Mutating a nanobody against Kosakonia elongation factor Tu

The target was elongation factor Tu from Kosakonia, possibly a single domain of it, and the binder was a 115-residue nanobody. Every structure and outcome here came from computational prediction, and none from a laboratory measurement.

Target sequence: MRKIYASIKLLDKENGGRASPIPPVQFRCLLLFAGVKELSAYPYDCRIFFEEGDKGVDPGEEIDNVPIAFLSPEKIFPYIQVGTSFTIRDGKIIGDGVITSIDSCI

Starting nanobody: QVQLQESGGGLVQPGGSLRLSCAASGSLSSKYDVGWYRQPPGKQREWVATIMASGSIFYADSVKGRFAISRDNAKNTVYLQMNDLKPEDTAVYYCNAYRDPDTSWGQGTQVTVSS

In silico complex, binder last:
């Protein structure tokens, strides 16, 4: 399974984020790459691997270098790079992040 | 389409400070995530820091604790404050705004850190 690594920040509840922590699971959500021409039309399915961090993530928290895998990697990997930014969505915007590394193995 | 102009580079001794500016012809506050990148001599361009339209800020590990990115919406400008500069920070620095499909690069500003 090919992954990117990203630093992400979850919105706190006051700014429209989640009311409760995300448990240490493979969290299914959508990423929107608004600044990538080929990807900006709609968000893409992914899993964020919070389980590798051994604990959950609170609203308002920042997590460094979390692994992320995509449902359709062949559509995404040609157009992303380290420094590519995105918003995180689960019914609503719940956070954002920046790609910090990309697996070289496709 | 936004046009970007970098400035503030120069020659500085190790341990010194510089502040880079990224001025835009259009509004950056409501539309754009702005990133700073650098290209060291003989190396590929690498990511340094990003300030999101939301206000979220991220840094590459190599600059955390030394560099600070900020945005002044009234001046339509993003800054990169660089402290405790090292010879390894020598590079041409570029800014980029990429919430618009037409990604626009500035011309860059040279930062040279040498004794």
């Amino acid at each position: 399974m090919r992954k990117i690594y990203a630093s992400i920040k979850l919105l706190d509840k006051e700014n429209g984020g989640r009311a409760s922590p995300i448990p240490p699971v493979q969290f299914r959500c959508l990423l929107l790459f608004a600044g990538v021409k080929e990807l900006s039309a709609y968000p893409y399915d992914c899993r964020i691997f919070f389980e590798e961090g051994d604990k959950g993530v609170d609203p308002g928290e920042e997590i460094d270098n979390v692994p992320i895998a995509f449902l359709s990697p062949e559509k995404i990997f040609p157009y992303i790079q380290v420094g590519t930014s995105f918003t995180i969505r689960d019914g609503k915007i719940i956070g954002d992040g920046v790609i910090t590394s990309i697996d070289s193995c496709i | 389409q936004v046009q970007l102009q970098e400035s503030g580079g120069g020659l500085v001794q190790p341990g010194g400070s510089l502040r880079l500016s990224c001025a835009a012809s259009g509004s950056l506050s409501s539309k754009y995530d702005v990133g700073w990148y650098r290209q060291p001599p003989g190396k590929q361009r690498e990511w340094v820091a990003t300030i999101m339209a939301s206000g979220s800020i991220f840094y590459a590990d190599s600059v955390k604790g030394r560099f600070a990115i900020s945005r002044d919406n009234a001046k339509n400008t993003v800054y990169l404050q660089m402290n405790d500069l090292k010879p390894e920070d020598t590079a041409v620095y570029y800014c980029n705004a990429y919430r618009d499909p037409d990604t626009s690069w500035g011309q860059g500003t040279q930062v040279t850190v040498s004794s």

Both chains were numbered sequentially, without an antibody scheme. The site lay mainly on the target's strands, around Ser7 to Lys9, Gly83 to Ser85 and Asp96 to Thr100, with a loop around Ala34 and Gly35 alongside. In the starting model, the nanobody's CDR1, CDR2 and framework met the strands, while CDR3 reached the loop. Mutations were always made in the nanobody, on the best design so far, called the baseline.

Trial 1. In our computational screen, T50L with S54H was predicted to weaken binding greatly. In CDR2, Thr50 had rested against target Val98, and Ser54 had hydrogen-bonded to target Asp96. Both replacements were larger and may have crowded the strand, but the variant could not be placed reliably, so the cause remained open.

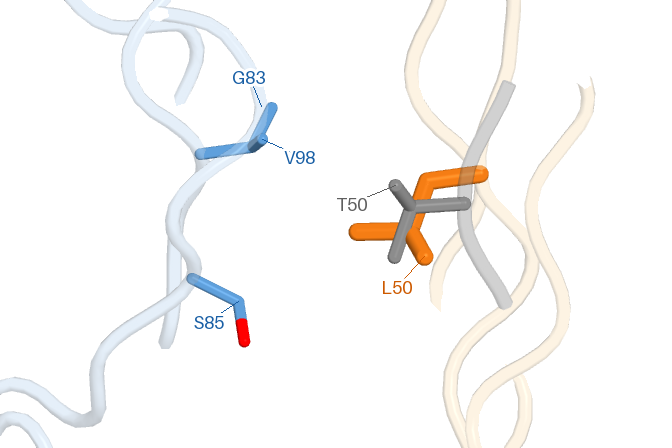
T50L beside target Gly83, Ser85 and Val98, with the old side chain gray, the new one orange and target residues blue. Each close-up shows one of several predicted models, with close polar atoms joined by dashes; some don't hold up in repeat predictions, and the text doesn't count them.

Trial 2. Predicted affinity after D33N and Y98N stood above that of the baseline. In CDR1, Asn33 kept the aspartate's hydrogen bond to target Ser85, though not its packing. In CDR3, Tyr98 had packed on Ser85 and hydrogen-bonded to the backbones of target Gly35 and Gly83, whereas Asn98 only leaned on Gly35. Nearby, the nanobody's Asp100 gained contact with target Ala34 and a hydrogen bond to Ser40. Removing a charge at the interface or letting CDR3 resettle could have helped. Both mutations were carried forward.

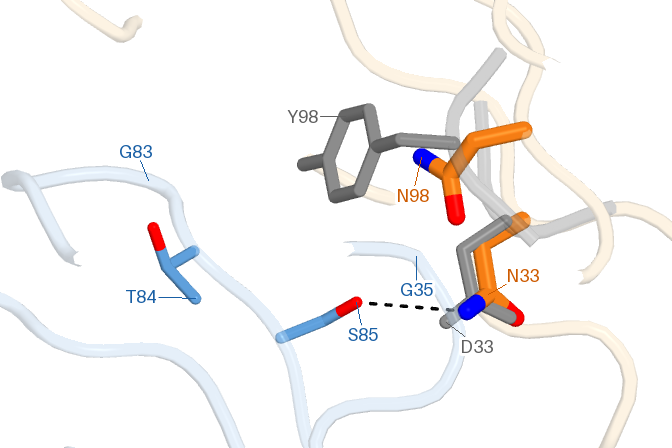
Y98N and D33N with target Gly35, Gly83, Thr84 and Ser85.

Trial 3. After S56F and D100G, the predicted affinity for the target was about the same. Ser56 in CDR2 had touched target Lys9 and hydrogen-bonded to Asp96. Phe56 instead spread over Lys9, Leu10, Leu11 and Asp96, and the backbone of neighboring Ile57 bonded to Lys9. Gly100, however, lost the bond to target Ser40 and only grazed the loop. A gain in CDR2 may have offset a loss in CDR3. Neither mutation was kept.

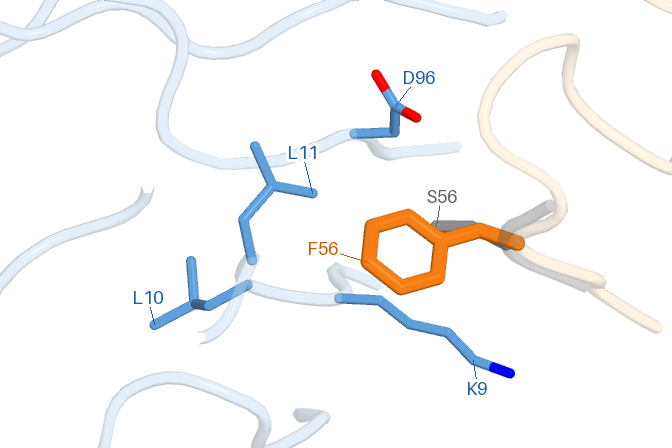
S56F with target Lys9, Leu10, Leu11 and Asp96.

Trial 4. The screen predicted that M52L with S56W would weaken binding sharply. Met52 in CDR2 had lain across target Ser85 and Asp96. Branched leucine may have fitted there less well than flexible methionine, or tryptophan may have been too bulky beside target Lys9. No dependable complex emerged to distinguish these possibilities.

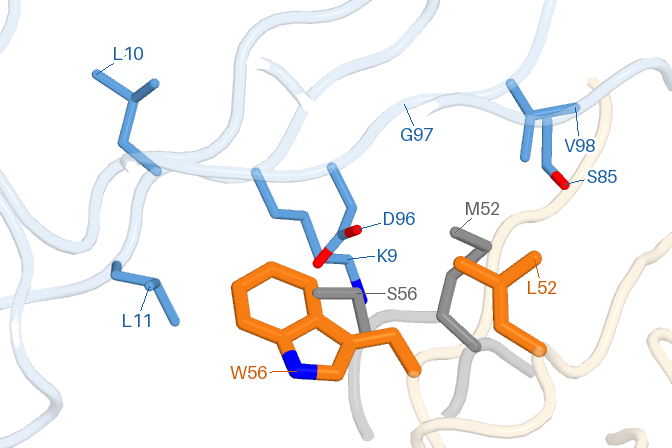
S56W and M52L with target Lys9 to Leu11, Ser85 and Asp96 to Val98.

Trial 5. Modelled affinity after M52D and F58M fell far below that of the baseline. Phe58 in CDR2 had covered target Ser7, Ile8, Lys9, Gly97 and Val98, a surface suited to a flat ring. The pair removed that ring and introduced an acid where Met52 had touched target Asp96. Either could have been costly, though the variant's position was uncertain.

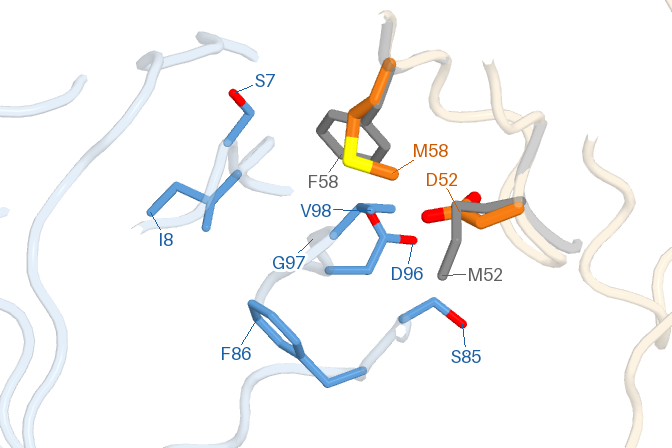
F58M and M52D, laid onto the earlier design's pose, near target Ser7, Ile8, Ser85, Asp96 and Val98.

Trial 6. After S54D and D100Y, the expected affinity was much lower. Asp54 replaced serine's hydrogen bond to target Asp96 with a negative charge close to that acid, and the nanobody's Ser56 lost contact with target Lys9. Tyr100 packed on target Lys37 and Ser40 but gave up the hydrogen bond to Ser40. Repulsion at Asp96 was a plausible contributor.

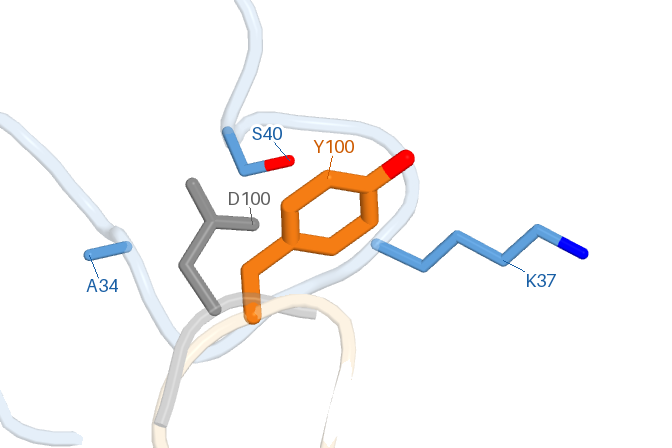
D100Y with target Ala34, Lys37 and Ser40.

Trial 7. In the screen, F58R with D100Q was predicted to weaken binding severely. Arginine put a positive charge where the ring had packed on target Lys9 and Val98, and glutamine replaced the acid that had bonded to target Ser40. The model found no convincing arrangement, so a poor match between arginine and this partly nonpolar patch was only an inference.

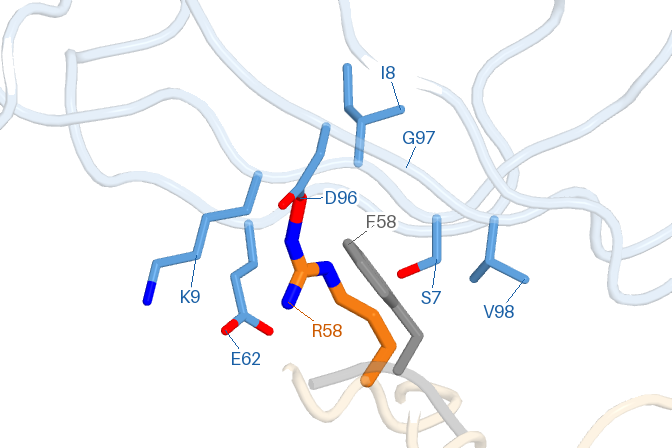
F58R with target Ser7 to Lys9, Glu62 and Asp96 to Val98.

Trial 8. Computed affinity after M52E and S54P stood well below that of the baseline. Both original residues had contacted target Asp96. Glutamate would bring a like charge toward it, while proline could not donate serine's hydrogen bond and might distort CDR2. The docking was too uncertain to confirm either effect.

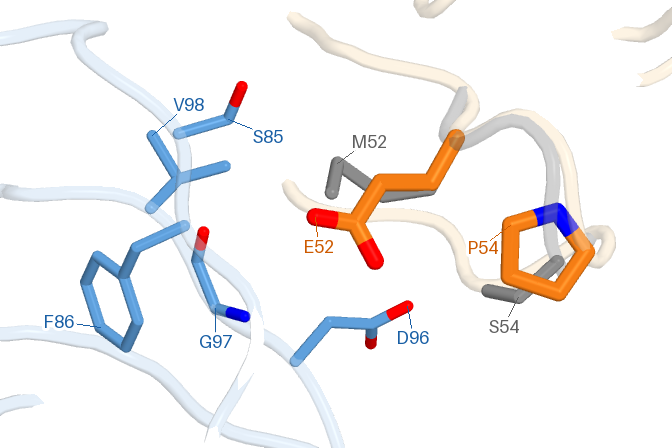
M52E and S54P, laid onto the earlier design's pose, near target Ser85, Phe86 and Asp96 to Val98.

Trial 9. After S56Y and F58Q, the predicted affinity was far lower. Gln58 retained only target Ser7 and Val98 from the phenylalanine's footprint, and the nanobody shifted. Tyr56 now lay on target Ser7, Ile8, Lys9 and Glu62 and hydrogen-bonded to Asp64. The nanobody's Trp47, Thr50 and Met52 lost their respective contacts with target Thr100, Val98 and Ser85. The ring at position 58 may have been holding CDR2 in register.

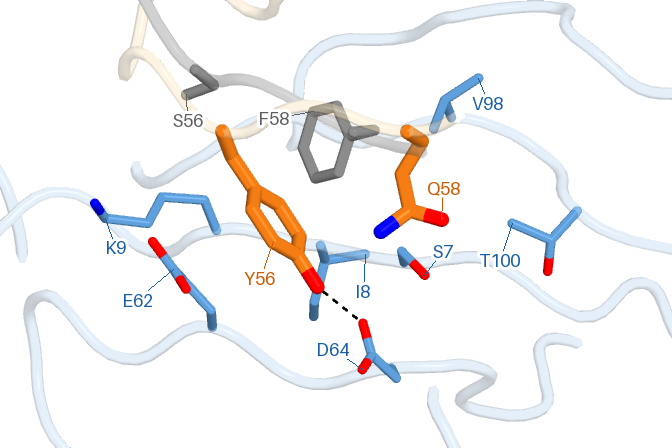
F58Q and S56Y with target Ser7 to Lys9, Glu62, Asp64 and Val98.

Trial 10. The combination of S54E and S56F was predicted to weaken binding greatly. Phe56 packed on target Lys9, Leu11 and Asp96, much as in trial 3, and the Ile57 backbone again bonded to Lys9. Glu54, though, pressed its negative charge against Asp96 where serine had made a hydrogen bond. Together with trial 6, this suggested that an acid was unsuitable at position 54.

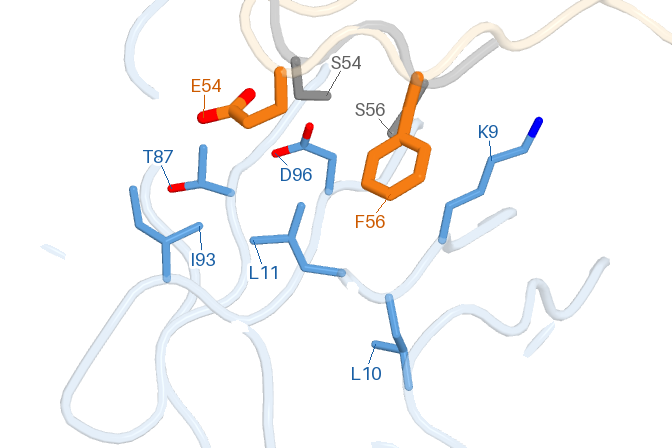
S56F and S54E with target Lys9, Leu10, Leu11 and Asp96.

Trial 11. Predicted affinity after S56E and N98V lay far below that of the baseline. Glu56 might have paired with target Lys9, but it also replaced a hydrogen-bond donor to Asp96 with another acid. Val98 put a branched, nonpolar group where asparagine had met target Gly35. Without a trustworthy model of the complex, neither could be singled out.

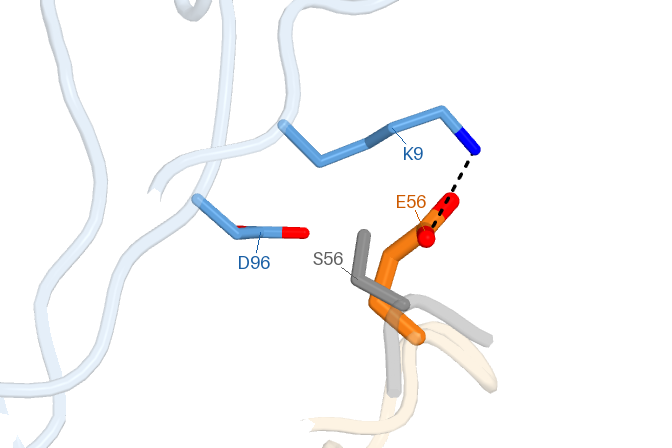
S56E with target Lys9 and Asp96.

Trial 12. After T50F and D100F, the modelled affinity was much lower, and no binding position was well supported. Phe100 could not reproduce the aspartate's side-chain hydrogen bond to target Ser40. Phe50 added bulk where threonine had already reached target Val98, which, as in trial 1, hinted at limited room.

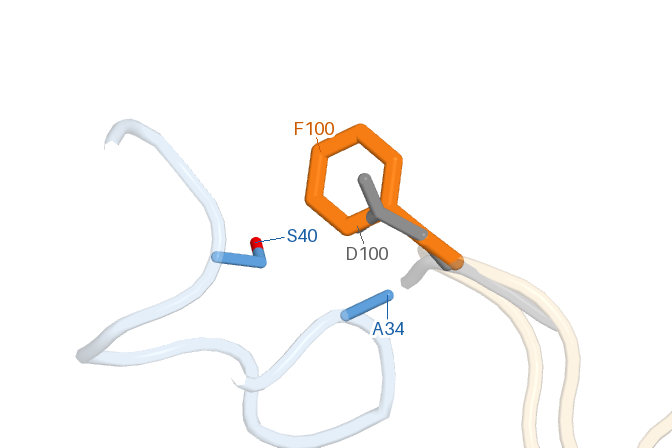
D100F, laid onto the earlier design's pose, near target Ala34 and Ser40.

Trial 13. Our screen predicted a large loss of binding from F58S with N98D. Serine was too small to span the target's Ser7 to Lys9 and Gly97 to Val98 segments as phenylalanine had. Asp98 kept asparagine's shape near target Gly35 but added a charge. Lost packing seemed a likely cause, although the variant had no well-defined placement.

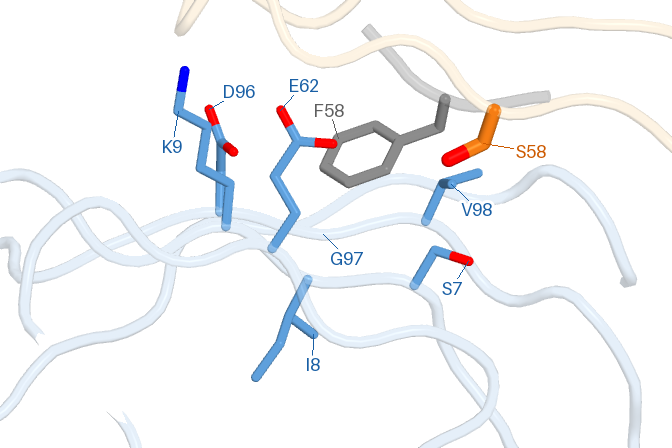
F58S with target Ser7 to Lys9, Glu62 and Asp96 to Val98.

Trial 14. Computed affinity after S56F and P101D stood above that of the baseline. Phe56 traded serine's hydrogen bond for packing across target Lys9, Leu10, Leu11 and Asp96. The Ile57 backbone bonded to Lys9, and framework Tyr37 settled against target Gly83. In CDR3, Pro101 had hardly reached the loop, whereas Asp101 packed on target Lys37, a complementary charge, though no salt bridge was seen. Asp100 exchanged its earlier contacts for backbone hydrogen bonds to target Gly35 and Ser40. Neither mutation was tested alone, so they shared the credit, and both entered the baseline.

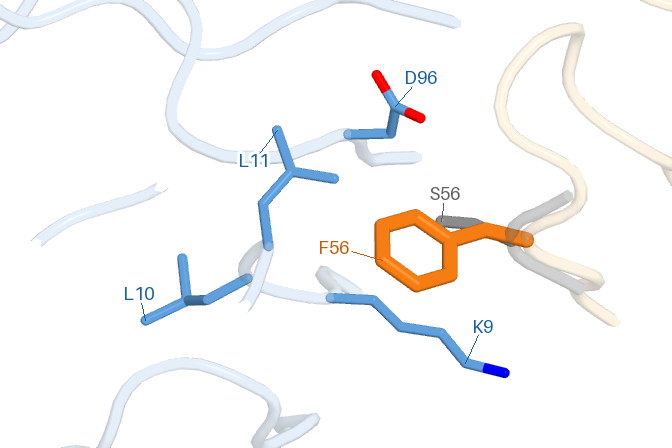
S56F with target Lys9, Leu10, Leu11 and Asp96.

Trial 15. After M52N and D100S, the expected affinity was far lower. Asn52 hydrogen-bonded to target Ser85 and Asp96 in place of methionine's packing, while the nanobody's Asn33 lost its bond to Ser85 and Tyr37 disengaged from target Gly83. Ser100 bonded through its backbone to target Ala34 instead of Gly35 and Ser40. The new polar contacts apparently failed to repay these losses.

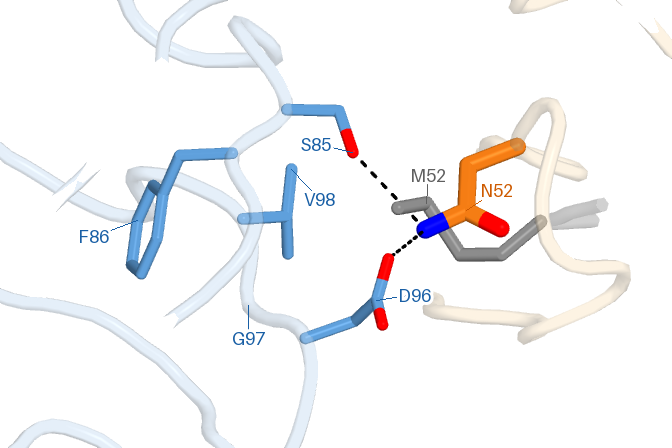
M52N with target Ser85, Phe86 and Asp96 to Val98.

Trial 16. In the screen, M52T with D101Q was predicted to weaken binding. Thr52 packed on and hydrogen-bonded to target Asp96 but no longer reached Ser85. Gln101 left target Lys37 for a bond to Ser40, and the nanobody's Asn98 and Asp100 lost contacts with target Ala34 and Gly35, respectively. Shorter reach in CDR2 and a looser hold on the loop could both have mattered.

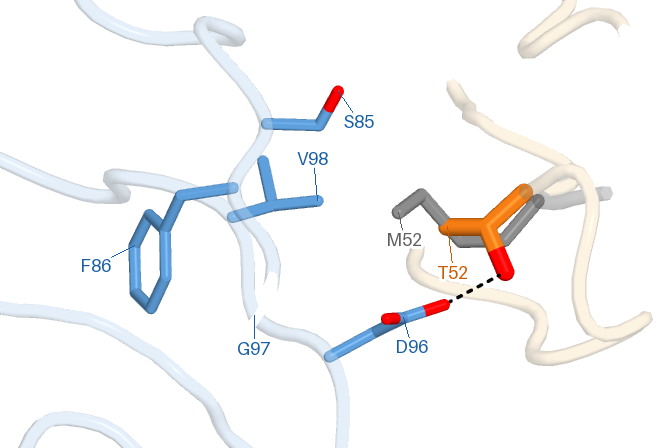
M52T with target Ser85, Phe86 and Asp96 to Val98.

Trial 17. Modelled affinity after M52I and F58Y stood far below that of the baseline. Tyr58 kept most of the ring's packing and added hydrogen bonds to target Asp96 and the backbone of Lys9. Ile52 touched Asp96 but missed Ser85, framework Tyr37 stopped packing on target Gly83, and CDR3 rearranged on the loop. These contacts did not clearly explain so large a drop.

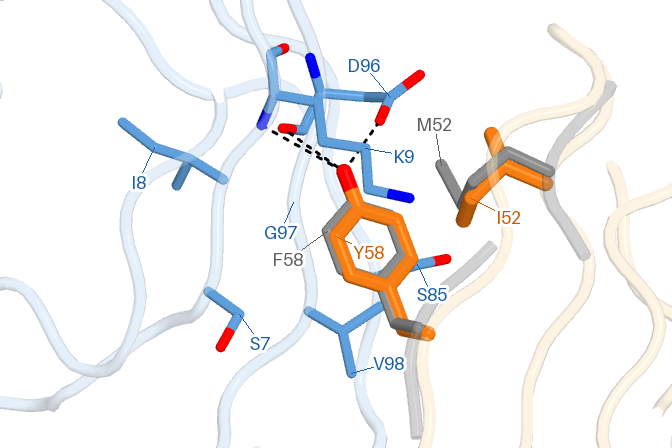
F58Y and M52I with target Ser7 to Lys9, Ser85 and Asp96 to Val98.

Trial 18. After T50L and F58K, the predicted affinity was much lower, and the complex could not be modelled with confidence. Both original side chains had packed on target Val98. Leucine again enlarged position 50, while lysine replaced the ring with a flexible, positive chain near target Lys9. Either might have unsettled the shared contact.

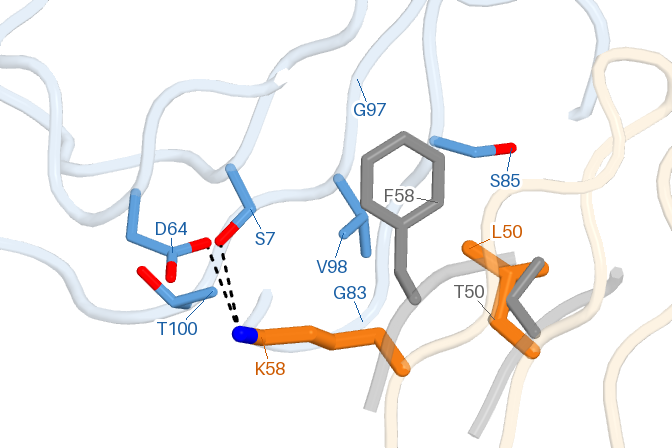
F58K and T50L with target Ser7, Asp64, Gly83, Ser85 and Val98.

Trial 19. The pairing of N98H and D100H was predicted to weaken binding. His98 stayed on target Gly35 and hydrogen-bonded to Ser85, but left Ala34, and the nanobody's Asn33 lost its own bond to Ser85. His100 only brushed the loop, without the backbone bonds to target Gly35 and Ser40. Packing by the nanobody's Tyr37 and Thr50 also disappeared, suggesting that the disturbance spread beyond CDR3.

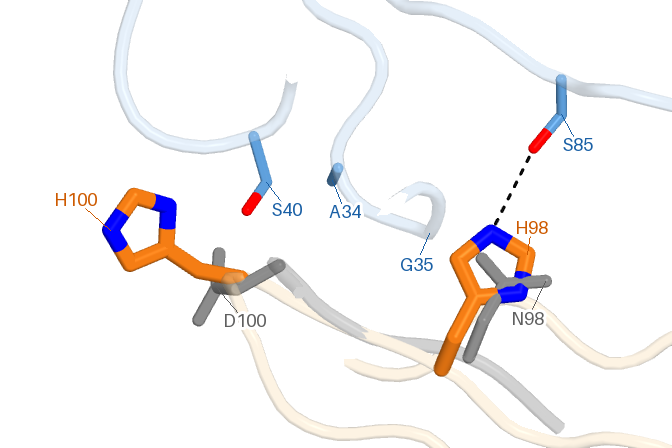
N98H and D100H with target Ala34, Gly35, Ser40 and Ser85.

The best design overall came from trial 14 and carried D33N, S56F, Y98N and P101D. It was predicted to bind far better than the starting nanobody, with a confidently modelled interface.

Final nanobody: QVQLQESGGGLVQPGGSLRLSCAASGSLSSKYNVGWYRQPPGKQREWVATIMASGFIFYADSVKGRFAISRDNAKNTVYLQMNDLKPEDTAVYYCNANRDDDTSWGQGTQVTVSS

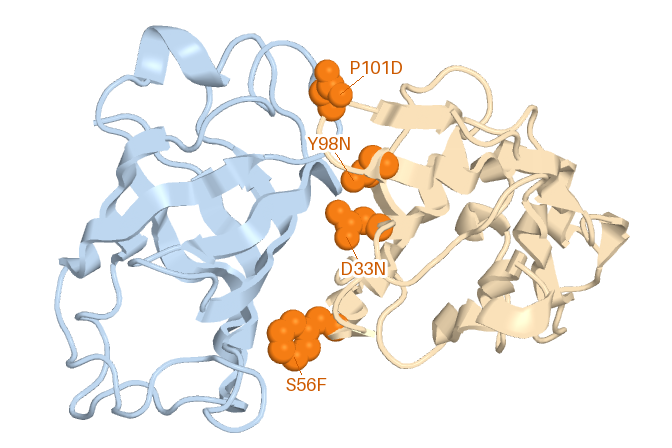
The whole final complex, with the target pale blue, the nanobody pale orange and the side chains that differ from the start as orange spheres.

Because mutations came in pairs, the preferences at single positions remained inferences. Against the target's strands, the predictions favored a CDR2 with phenylalanine at 58 over target Ser7 to Lys9, Gly97 and Val98, and another at 56 reaching Leu10 and Leu11. They favored flexible methionine at 52 across target Ser85 and Asp96, compact threonine at 50 against Val98, and a small hydrogen-bond donor, serine, at 54 for Asp96. Framework Tyr37 and Trp47 supported this face around target Gly83, and the nanobody's Lys64 formed a salt bridge with target Asp64, though none of these was varied.

Elsewhere, the predictions favored neutral asparagine at 33 for target Ser85, asparagine at 98 against Ala34 and Gly35, and aspartates at 100 and 101 along the loop bearing Lys37 and Ser40. They argued against acids facing target Asp96, extra bulk at position 50, replacing Met52 or Phe58, and accepting new hydrogen bonds at the cost of established packing.